# Side-chain swaps in a nanobody against a methyltransferase small domain-containing protein

The target was a methyltransferase small domain-containing protein from Endopterygota.

Target sequence: MEELKNAAYFTEYEDLEVHEIMLRDRPRQEAYKNAIMNNTSLFRDKVVMDVGAGTGILSVFCAKAGAKLVYAVEASNLAKVALSVIEENNLTSIVKVCLIL

Starting nanobody, numbered sequentially along the chain: EVQLVESGGGLVQAGGFLRLSCELRGSTFSNYVMAWFRQAPGKEREFVAGMGWIAFAVEFVKGRFTISRDNAKSTVYLQMSSLKPEDTAIYFCARLTNTMVVDDPDAFDYWGRGTQVTVSS

This is the structural model for those sequences.
Amino acid sequence: MEELKNAAYFTEYEDLEVHEIMLRDRPRQEAYKNAIMNNTSLFRDKVVMDVGAGTGILSVFCAKAGAKLVYAVEASNLAKVALSVIEENNLTSIVKVCLIL
Amino acid sequence: EVQLVESGGGLVQAGGFLRLSCELRGSTFSNYVMAWFRQAPGKEREFVAGMGWIAFAVEFVKGRFTISRDNAKSTVYLQMSSLKPEDTAIYFCARLTNTMVVDDPDAFDYWGRGTQVTVSS
């Protein structure tokens, strides 16, 4: 019970940090998007592992570039955000969010 | 002086099992994706299974092969069960470069010499 309560508590604080990180990381995210989408032949029919997937946006780009399977690996509460992003993009059959403990 | 040393191959009857081992020497182990590839005679080398923070495998092994790792021994394992004659190949252990694509042989910078697995009917 104590561990579950502590996890929920840190989750709320991580959500505030997630918002700030996402706002600061937009230029880097756009650069990664362009690199992936301009090189789709490197991803077509490949298995991709996105370590530290964060919000999952790079995993979405890899899937849209034609990857057959993407593992979005995230250890933090950002995994909840990644799940929502993957679902909203209709990519749950291709992108698998993996929480490392 | 990075070295990958495979062991555990051999001859086995169909339906049997083998456990392959791959020890990484001369480098840190715990932060790398390690993978098994196989190459049948006259065929190109193909990805079988990999493991970094998670394990992943290709469809054609359909849960018959399980990859695992022991960080204390710097070793990755491939537990092979329900073996079929079409699994006959040289099995190679490899270490991924720092890239997102994990099933392409060109993404791996260190390779073992391979261990032969032969499955008789």

All structures and binding outcomes here were computed, and none was checked by experiment.

## D104Q

Binder Asp104, in CDR3, formed a salt bridge with target Lys46. With glutamine there, affinity was predicted to stay put. Gln104 still lay against Lys46, suggesting that the charge pairing was dispensable in this setting. The starting design remained the baseline.

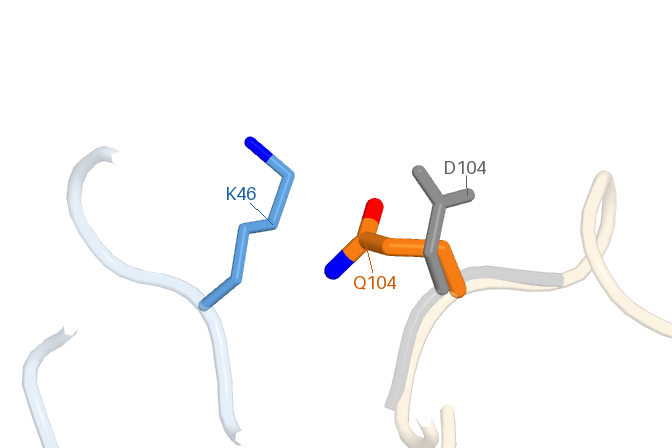
D104Q beside target Lys46, with the old side chain gray, the new one orange and target residues blue. In every panel, a dashed line is a polar contact in that particular model; only those that persist from model to model count as bonds in the text.

## F56Y

Binder Phe56, in CDR2, rested against target Met49 and Tyr71. The swap to tyrosine made predicted binding stronger, and this variant became the baseline. Tyr56 kept both partners. Retaining the ring probably preserved the packing, but the contacts did not explain the benefit of the hydroxyl.

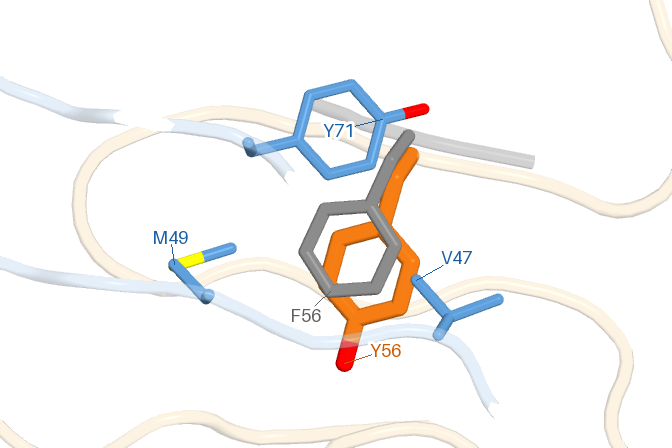
F56Y with target Val47, Met49 and Tyr71.

## M100I + V101I + V102I

In CDR3, binder Met100 touched target Val48, Asp50 and Cys62, Val101 touched Phe43 and Lys46, and Val102 touched Val47 and Met49. Backbone hydrogen bonds also joined Met100 to Met49 and Val102 to Val47. With three isoleucines, predicted affinity fell far below the baseline. No reliable pose emerged. Reshaping this stretch may have disturbed its backbone pairing with the target strand, though no single swap could be blamed.

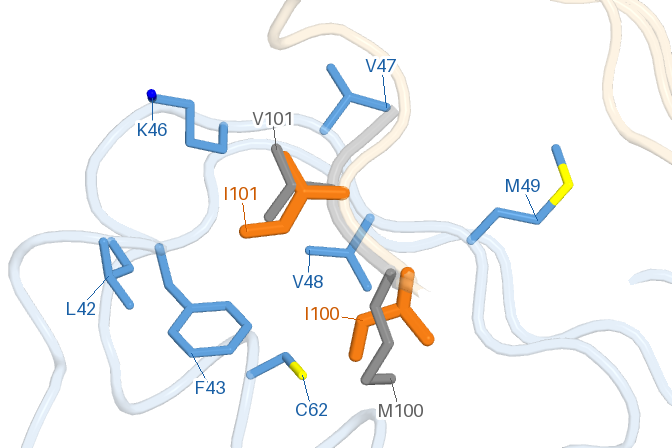
M100I and V101I with target Phe43, Lys46, Val47, Val48 and Met49.

## V102I

This variant changed only binder Val102, the neighbor of target Val47 and Met49. The predicted outcome for target engagement was a loss. Its placement was uncertain, so one could only guess that the extra carbon fitted poorly in these surroundings.

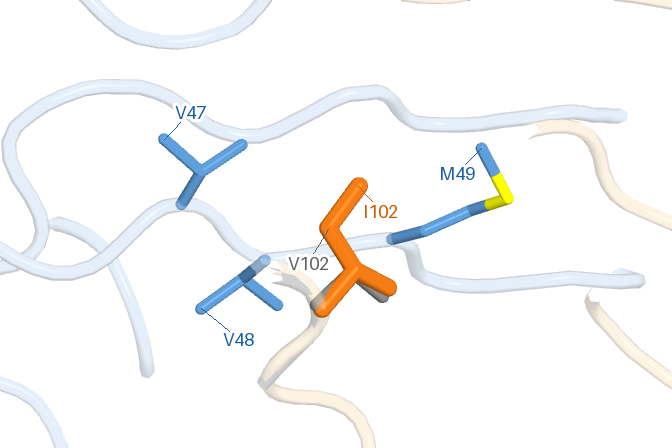
V102I with target Val47, Val48 and Met49.

## W53Y

Binder Trp53, in CDR2, leaned on target Val51 and Ile100. The tyrosine form was predicted to perform better than the baseline, and replaced it. Tyr53 touched the same residues, so a smaller ring seemed sufficient to cover this aliphatic patch and may have fitted more easily.

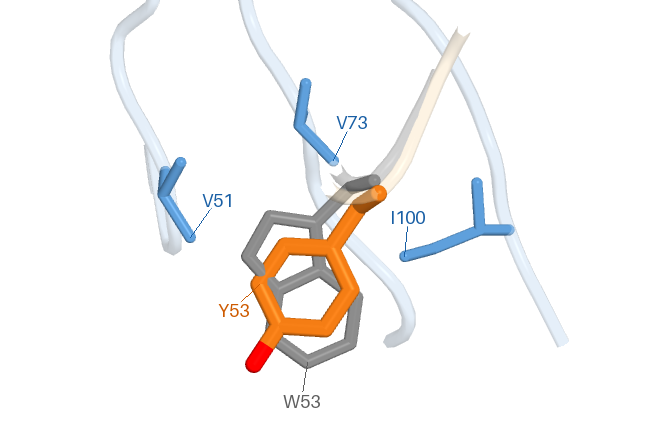
W53Y with target Val51, Val73 and Ile100.

## I54V + M100I + V102I

Binder Ile54, in CDR2, contacted target Met49, Tyr71, Val73 and Cys98, while Met100 and Val102 held the target strand. The prediction for these swaps was a steep decline in affinity. With no dependable pose, the effect of shortening residue 54 could not be separated from the CDR3 changes.

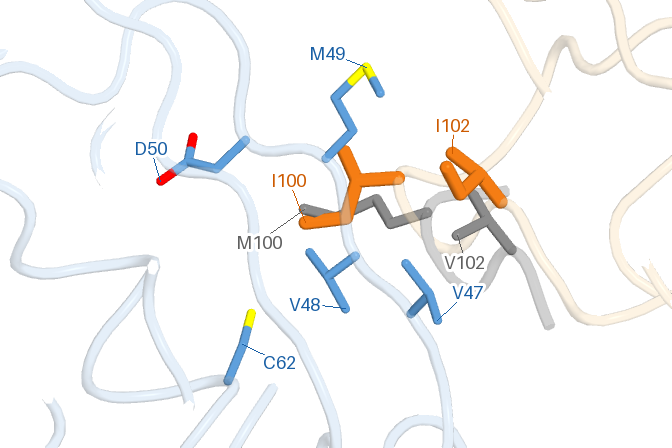
M100I and V102I with target Val47, Val48, Met49, Asp50 and Cys62.

## V102I with Tyr53 in place

Binder Val102 still bordered target Val47 and Met49 when isoleucine was tried again. On this baseline, affinity was expected to decrease sharply. The pose was again unresolved, and Tyr53 had apparently done nothing to accommodate the larger side chain.

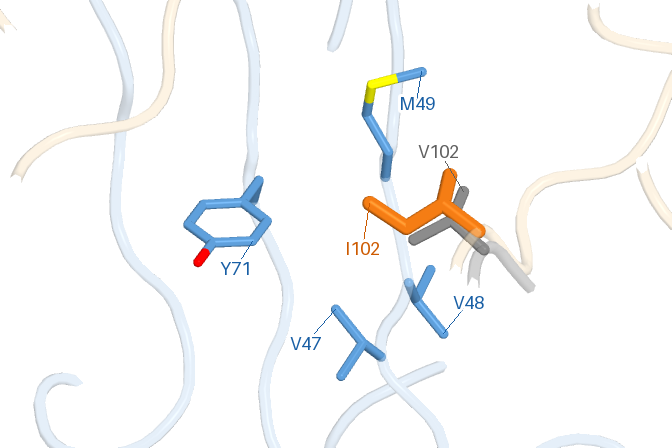
V102I with target Val47, Val48, Met49 and Tyr71.

## A55T + M100I + V102I

Binder Ala55, in CDR2, had no consistent target contact, whereas Met100 and Val102 were hydrogen-bonded to target Met49 and Val47. Swapping all three made modelled binding much weaker. No convincing complex formed, and the role of Thr55 was unclear.

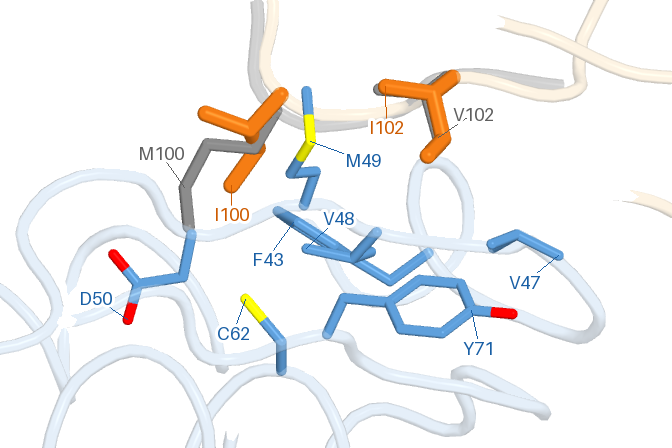
M100I and V102I with target Phe43, Val47, Val48, Met49 and Cys62.

## M100I + V102I

This variant changed just the two binder residues paired with the backbone of target Met49 and Val47. Predicted affinity dropped far below the baseline, again without a trustworthy pose. The pair thus failed even without a third swap. Isoleucine branches close to the backbone and is less flexible than methionine, which may have hampered the fit here.

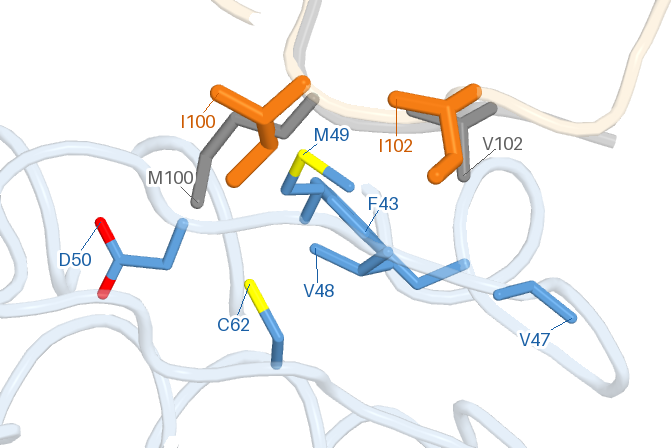
M100I and V102I with target Val47, Val48, Met49, Asp50 and Cys62.

## V33Y + V102I

Binder Val33, in CDR1, made no lasting target contact, and Val102 sat against target Val47 and Met49. The computed outcome for engagement was an improvement, so both swaps entered the baseline.

Tyr33 reached target Met49, and Ile102 kept valine's contacts and backbone bond. Binder Tyr56 left Met49 for target Val47 and Leu69, and target Val73 passed from binder Ile54 to Tyr53. Binder Asp103 lost a salt bridge with target Lys68. Since V102I alone had fared badly on the same baseline, Tyr33 made the difference, perhaps by covering Met49 and letting its neighbors resettle. Whether Ile102 added anything remained unknown.

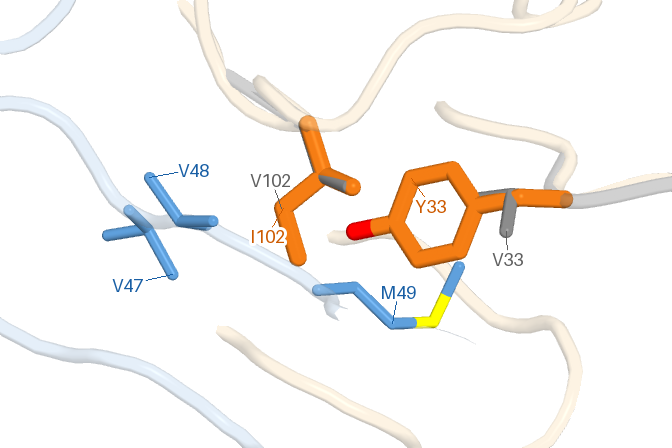
V33Y and V102I with target Val47, Val48 and Met49, the old binder laid onto the new pose.

## Y33R + T99I + D104E

Binder Tyr33 touched target Met49, Thr99 in CDR3 had no steady partner, and Asp104 paired with target Lys46. This form was predicted to perform far worse than the baseline and could not be placed reliably. Putting charged arginine beside nonpolar Met49 was a plausible cause, but the swaps were not separated.

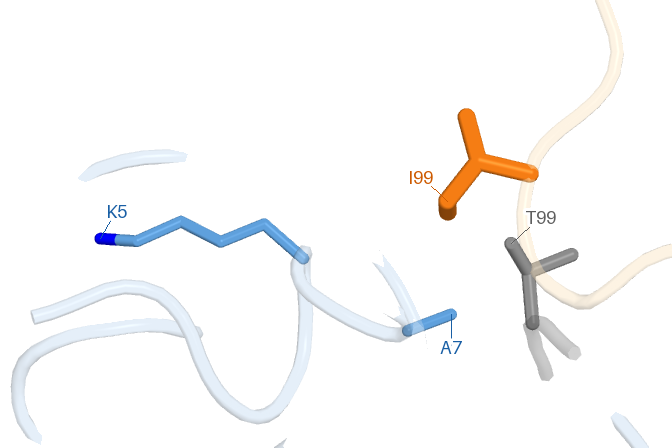
T99I with target Lys5 and Ala7, the variant laid onto the earlier design's pose.

## M100I

Binder Met100 now reached target Val48, Asp50, Leu58 and Cys62. The prediction for isoleucine was a decline in affinity. Ile100 kept Val48 and the backbone bond to target Met49 and gained Phe43, but lost the other three partners. Binder Tyr53 also lost target Val73. Shorter reach probably cost something in this setting, and Met100 stayed.

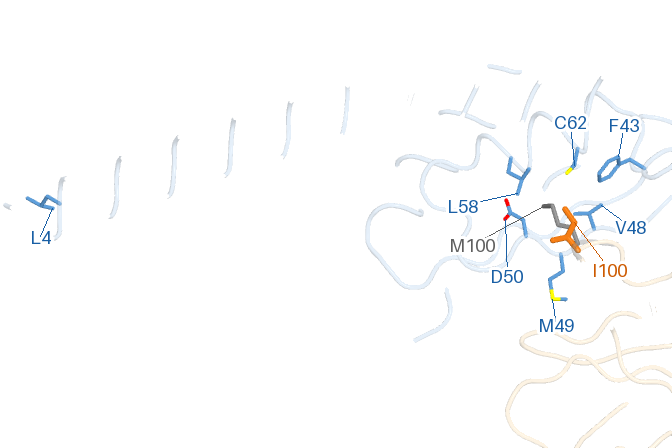
M100I with target Phe43, Val48, Met49, Asp50, Leu58 and Cys62.

## Y53F + Y56W + D103E

Binder Tyr53 covered target Val51, Val73 and Ile100, and Tyr56 covered Val47, Leu69 and Tyr71. In CDR3, Asp103 touched target Lys46 and Val47 and hydrogen-bonded to the latter's backbone. With all three swapped, affinity was expected to fall steeply. No credible pose showed why. Each swap conserved chemical class, but the bulkier ring or longer acid may have upset the geometry.

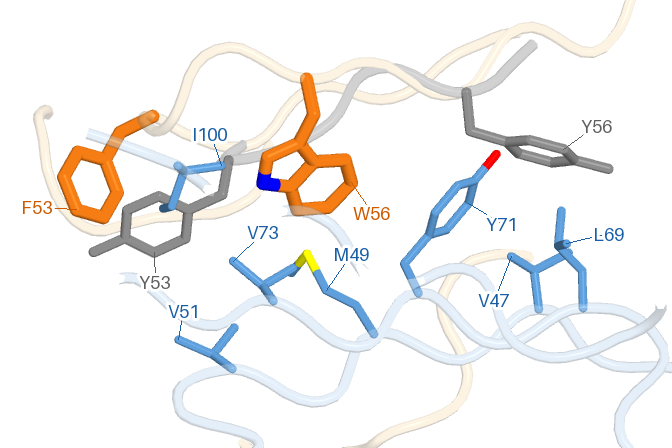
Y53F and Y56W with target Val47, Val51, Leu69, Tyr71, Val73 and Ile100, the variant laid onto the earlier design's pose.

## I54V

Binder Ile54 lay against target Met49, Tyr71 and Cys98. Valine made predicted binding essentially no different. It kept all three contacts, suggesting that isoleucine's extra carbon contributed little. The baseline retained Ile54.

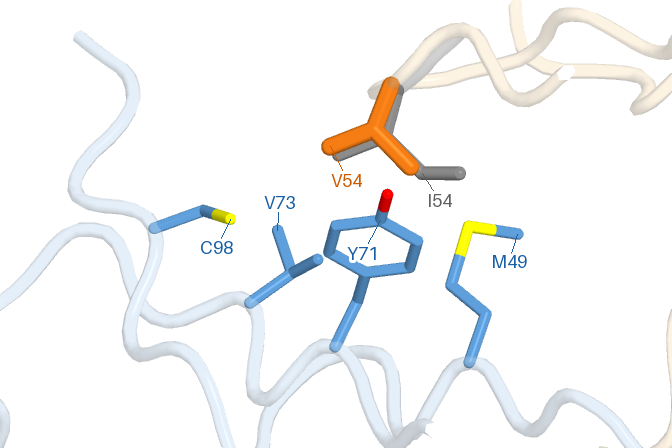
I54V with target Met49, Tyr71, Val73 and Cys98.

## A55T + T99G + M100I

Binder Ala55 only grazed target Tyr71, Thr99 had no regular contact, and Met100 touched target Val48, Asp50, Leu58 and Cys62. Predicted affinity increased relative to the baseline, and all three swaps were carried forward.

Ile100 again met target Phe43 and Val48 and kept its backbone bond to Met49. Thr55 and Gly99 added no contacts, and binder Tyr56 lost target Tyr71, so the contacts did not explain the gain. Because M100I alone had been unfavorable, one or both companions mattered. Glycine's flexibility may have helped the loop accommodate its branched neighbor.

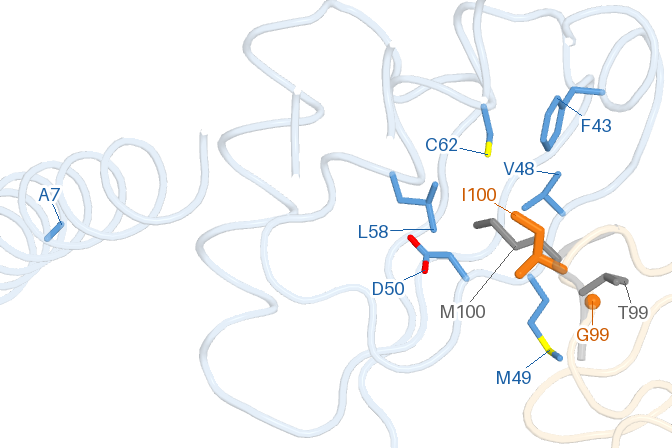
T99G and M100I with target Ala7, Phe43, Val48, Met49, Leu58 and Cys62.

## I54N + I100K + D104T

Binder Ile54 touched target Met49 and Tyr71, binder Ile100 touched target Phe43 and Val48, and Asp104 paired with target Lys46. The modelled outcome for engagement was a large loss, with no well-defined pose. Placing polar or charged groups against two largely nonpolar patches was a likely cost, and removing the acid may have added to it.

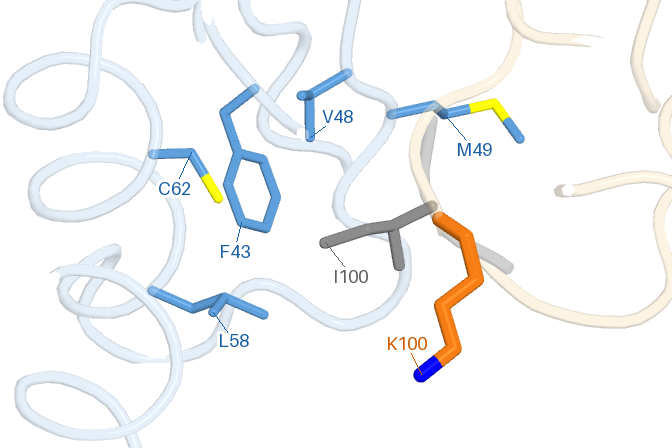
I100K with target Phe43, Val48, Met49, Leu58 and Cys62, the variant laid onto the earlier design's pose.

## Y53P + D104N

Binder Tyr53 spanned target Val51, Val73 and Ile100, while Asp104 held its salt bridge to target Lys46. This form was predicted to perform much worse than the baseline, and its position was unresolved. Proline removes the aromatic surface and constrains the backbone. It seemed the likelier culprit, since neutral glutamine had earlier been tolerated at 104.

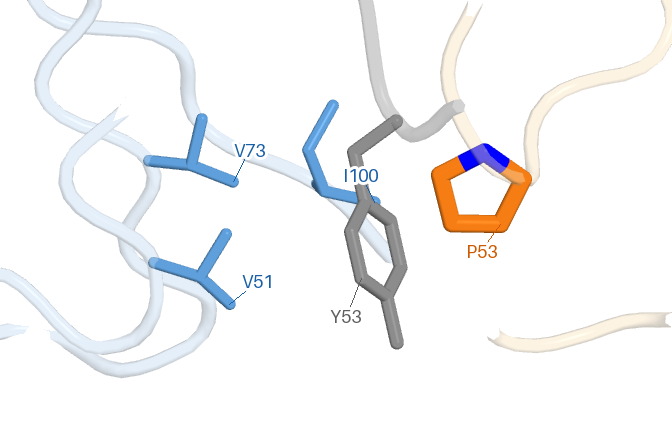
Y53P with target Val51, Val73 and Ile100, the variant laid onto the earlier design's pose.

## I54V with Thr55, Gly99 and Ile100 in place

Binder Ile54 contacted target Met49 and Tyr71 when valine was retried. The prediction showed no real departure from the baseline's affinity. Val54 kept both partners, and binder Tyr56 and Ile102 gained contact with Tyr71 without evident benefit. Either aliphatic residue seemed adequate, and Ile54 stayed.

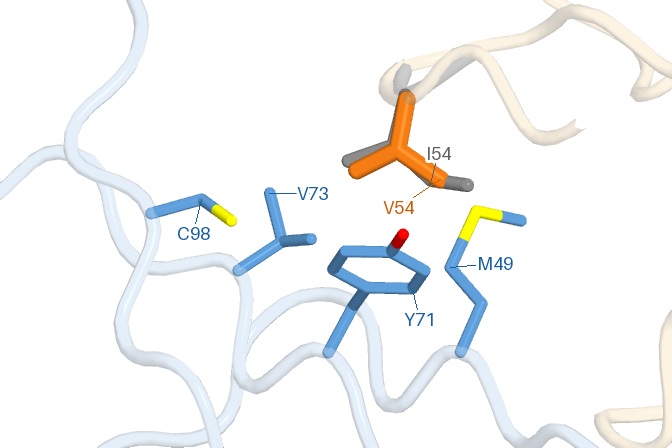
I54V with target Met49, Tyr71, Val73 and Cys98, the old binder laid onto the new pose.

## The best design and what this target wants

The best design carried V33Y + W53Y + A55T + F56Y + T99G + M100I + V102I. It was predicted to bind far better than the starting nanobody, with a confidently modelled interface.

Final sequence: EVQLVESGGGLVQAGGFLRLSCELRGSTFSNYYMAWFRQAPGKEREFVAGMGYITYAVEFVKGRFTISRDNAKSTVYLQMSSLKPEDTAIYFCARLTNGIVIDDPDAFDYWGRGTQVTVSS

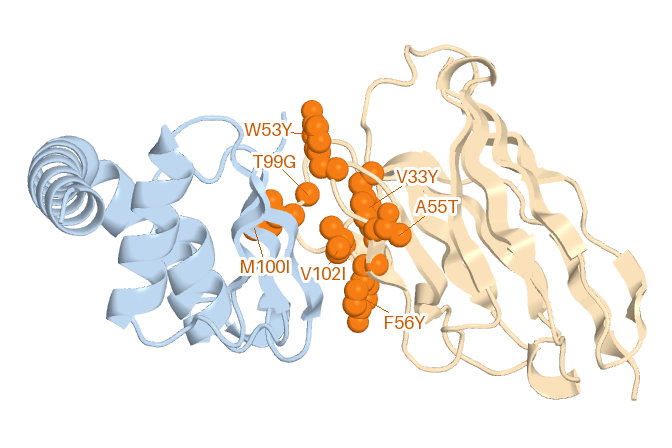
The final complex, with the target pale blue, the binder pale orange and side chains that differ from the start as orange spheres.

The predictions favored a CDR3 running along the target strand, with backbone bonds from binder 100 to target Met49 and from 102 to Val47. Nonpolar side chains suited binder 100 to 102, facing target Phe43, Val47, Val48 and Met49. Binder Asp103 bonded to the Val47 backbone and Asp104 paired with target Lys46, although glutamine could stand in at 104 in the starting design.

Around that core, the models favored tyrosine at binder 33 over target Met49, at 53 over target Val51, Val73 and Ile100, and at 56 over target Val47 and Leu69. Binder 54 accepted isoleucine or valine against target Met49 and Tyr71.

The predictions argued against lone isoleucine swaps at binder 100 or 102. Ile102 was favorable only alongside Tyr33, and Ile100 only alongside Thr55 and Gly99. Charged or strongly polar replacements at binder 33, 54 and 100, proline at 53, and the combination Y53F + Y56W + D103E also looked worth avoiding, though all that evidence came from variants with several swaps.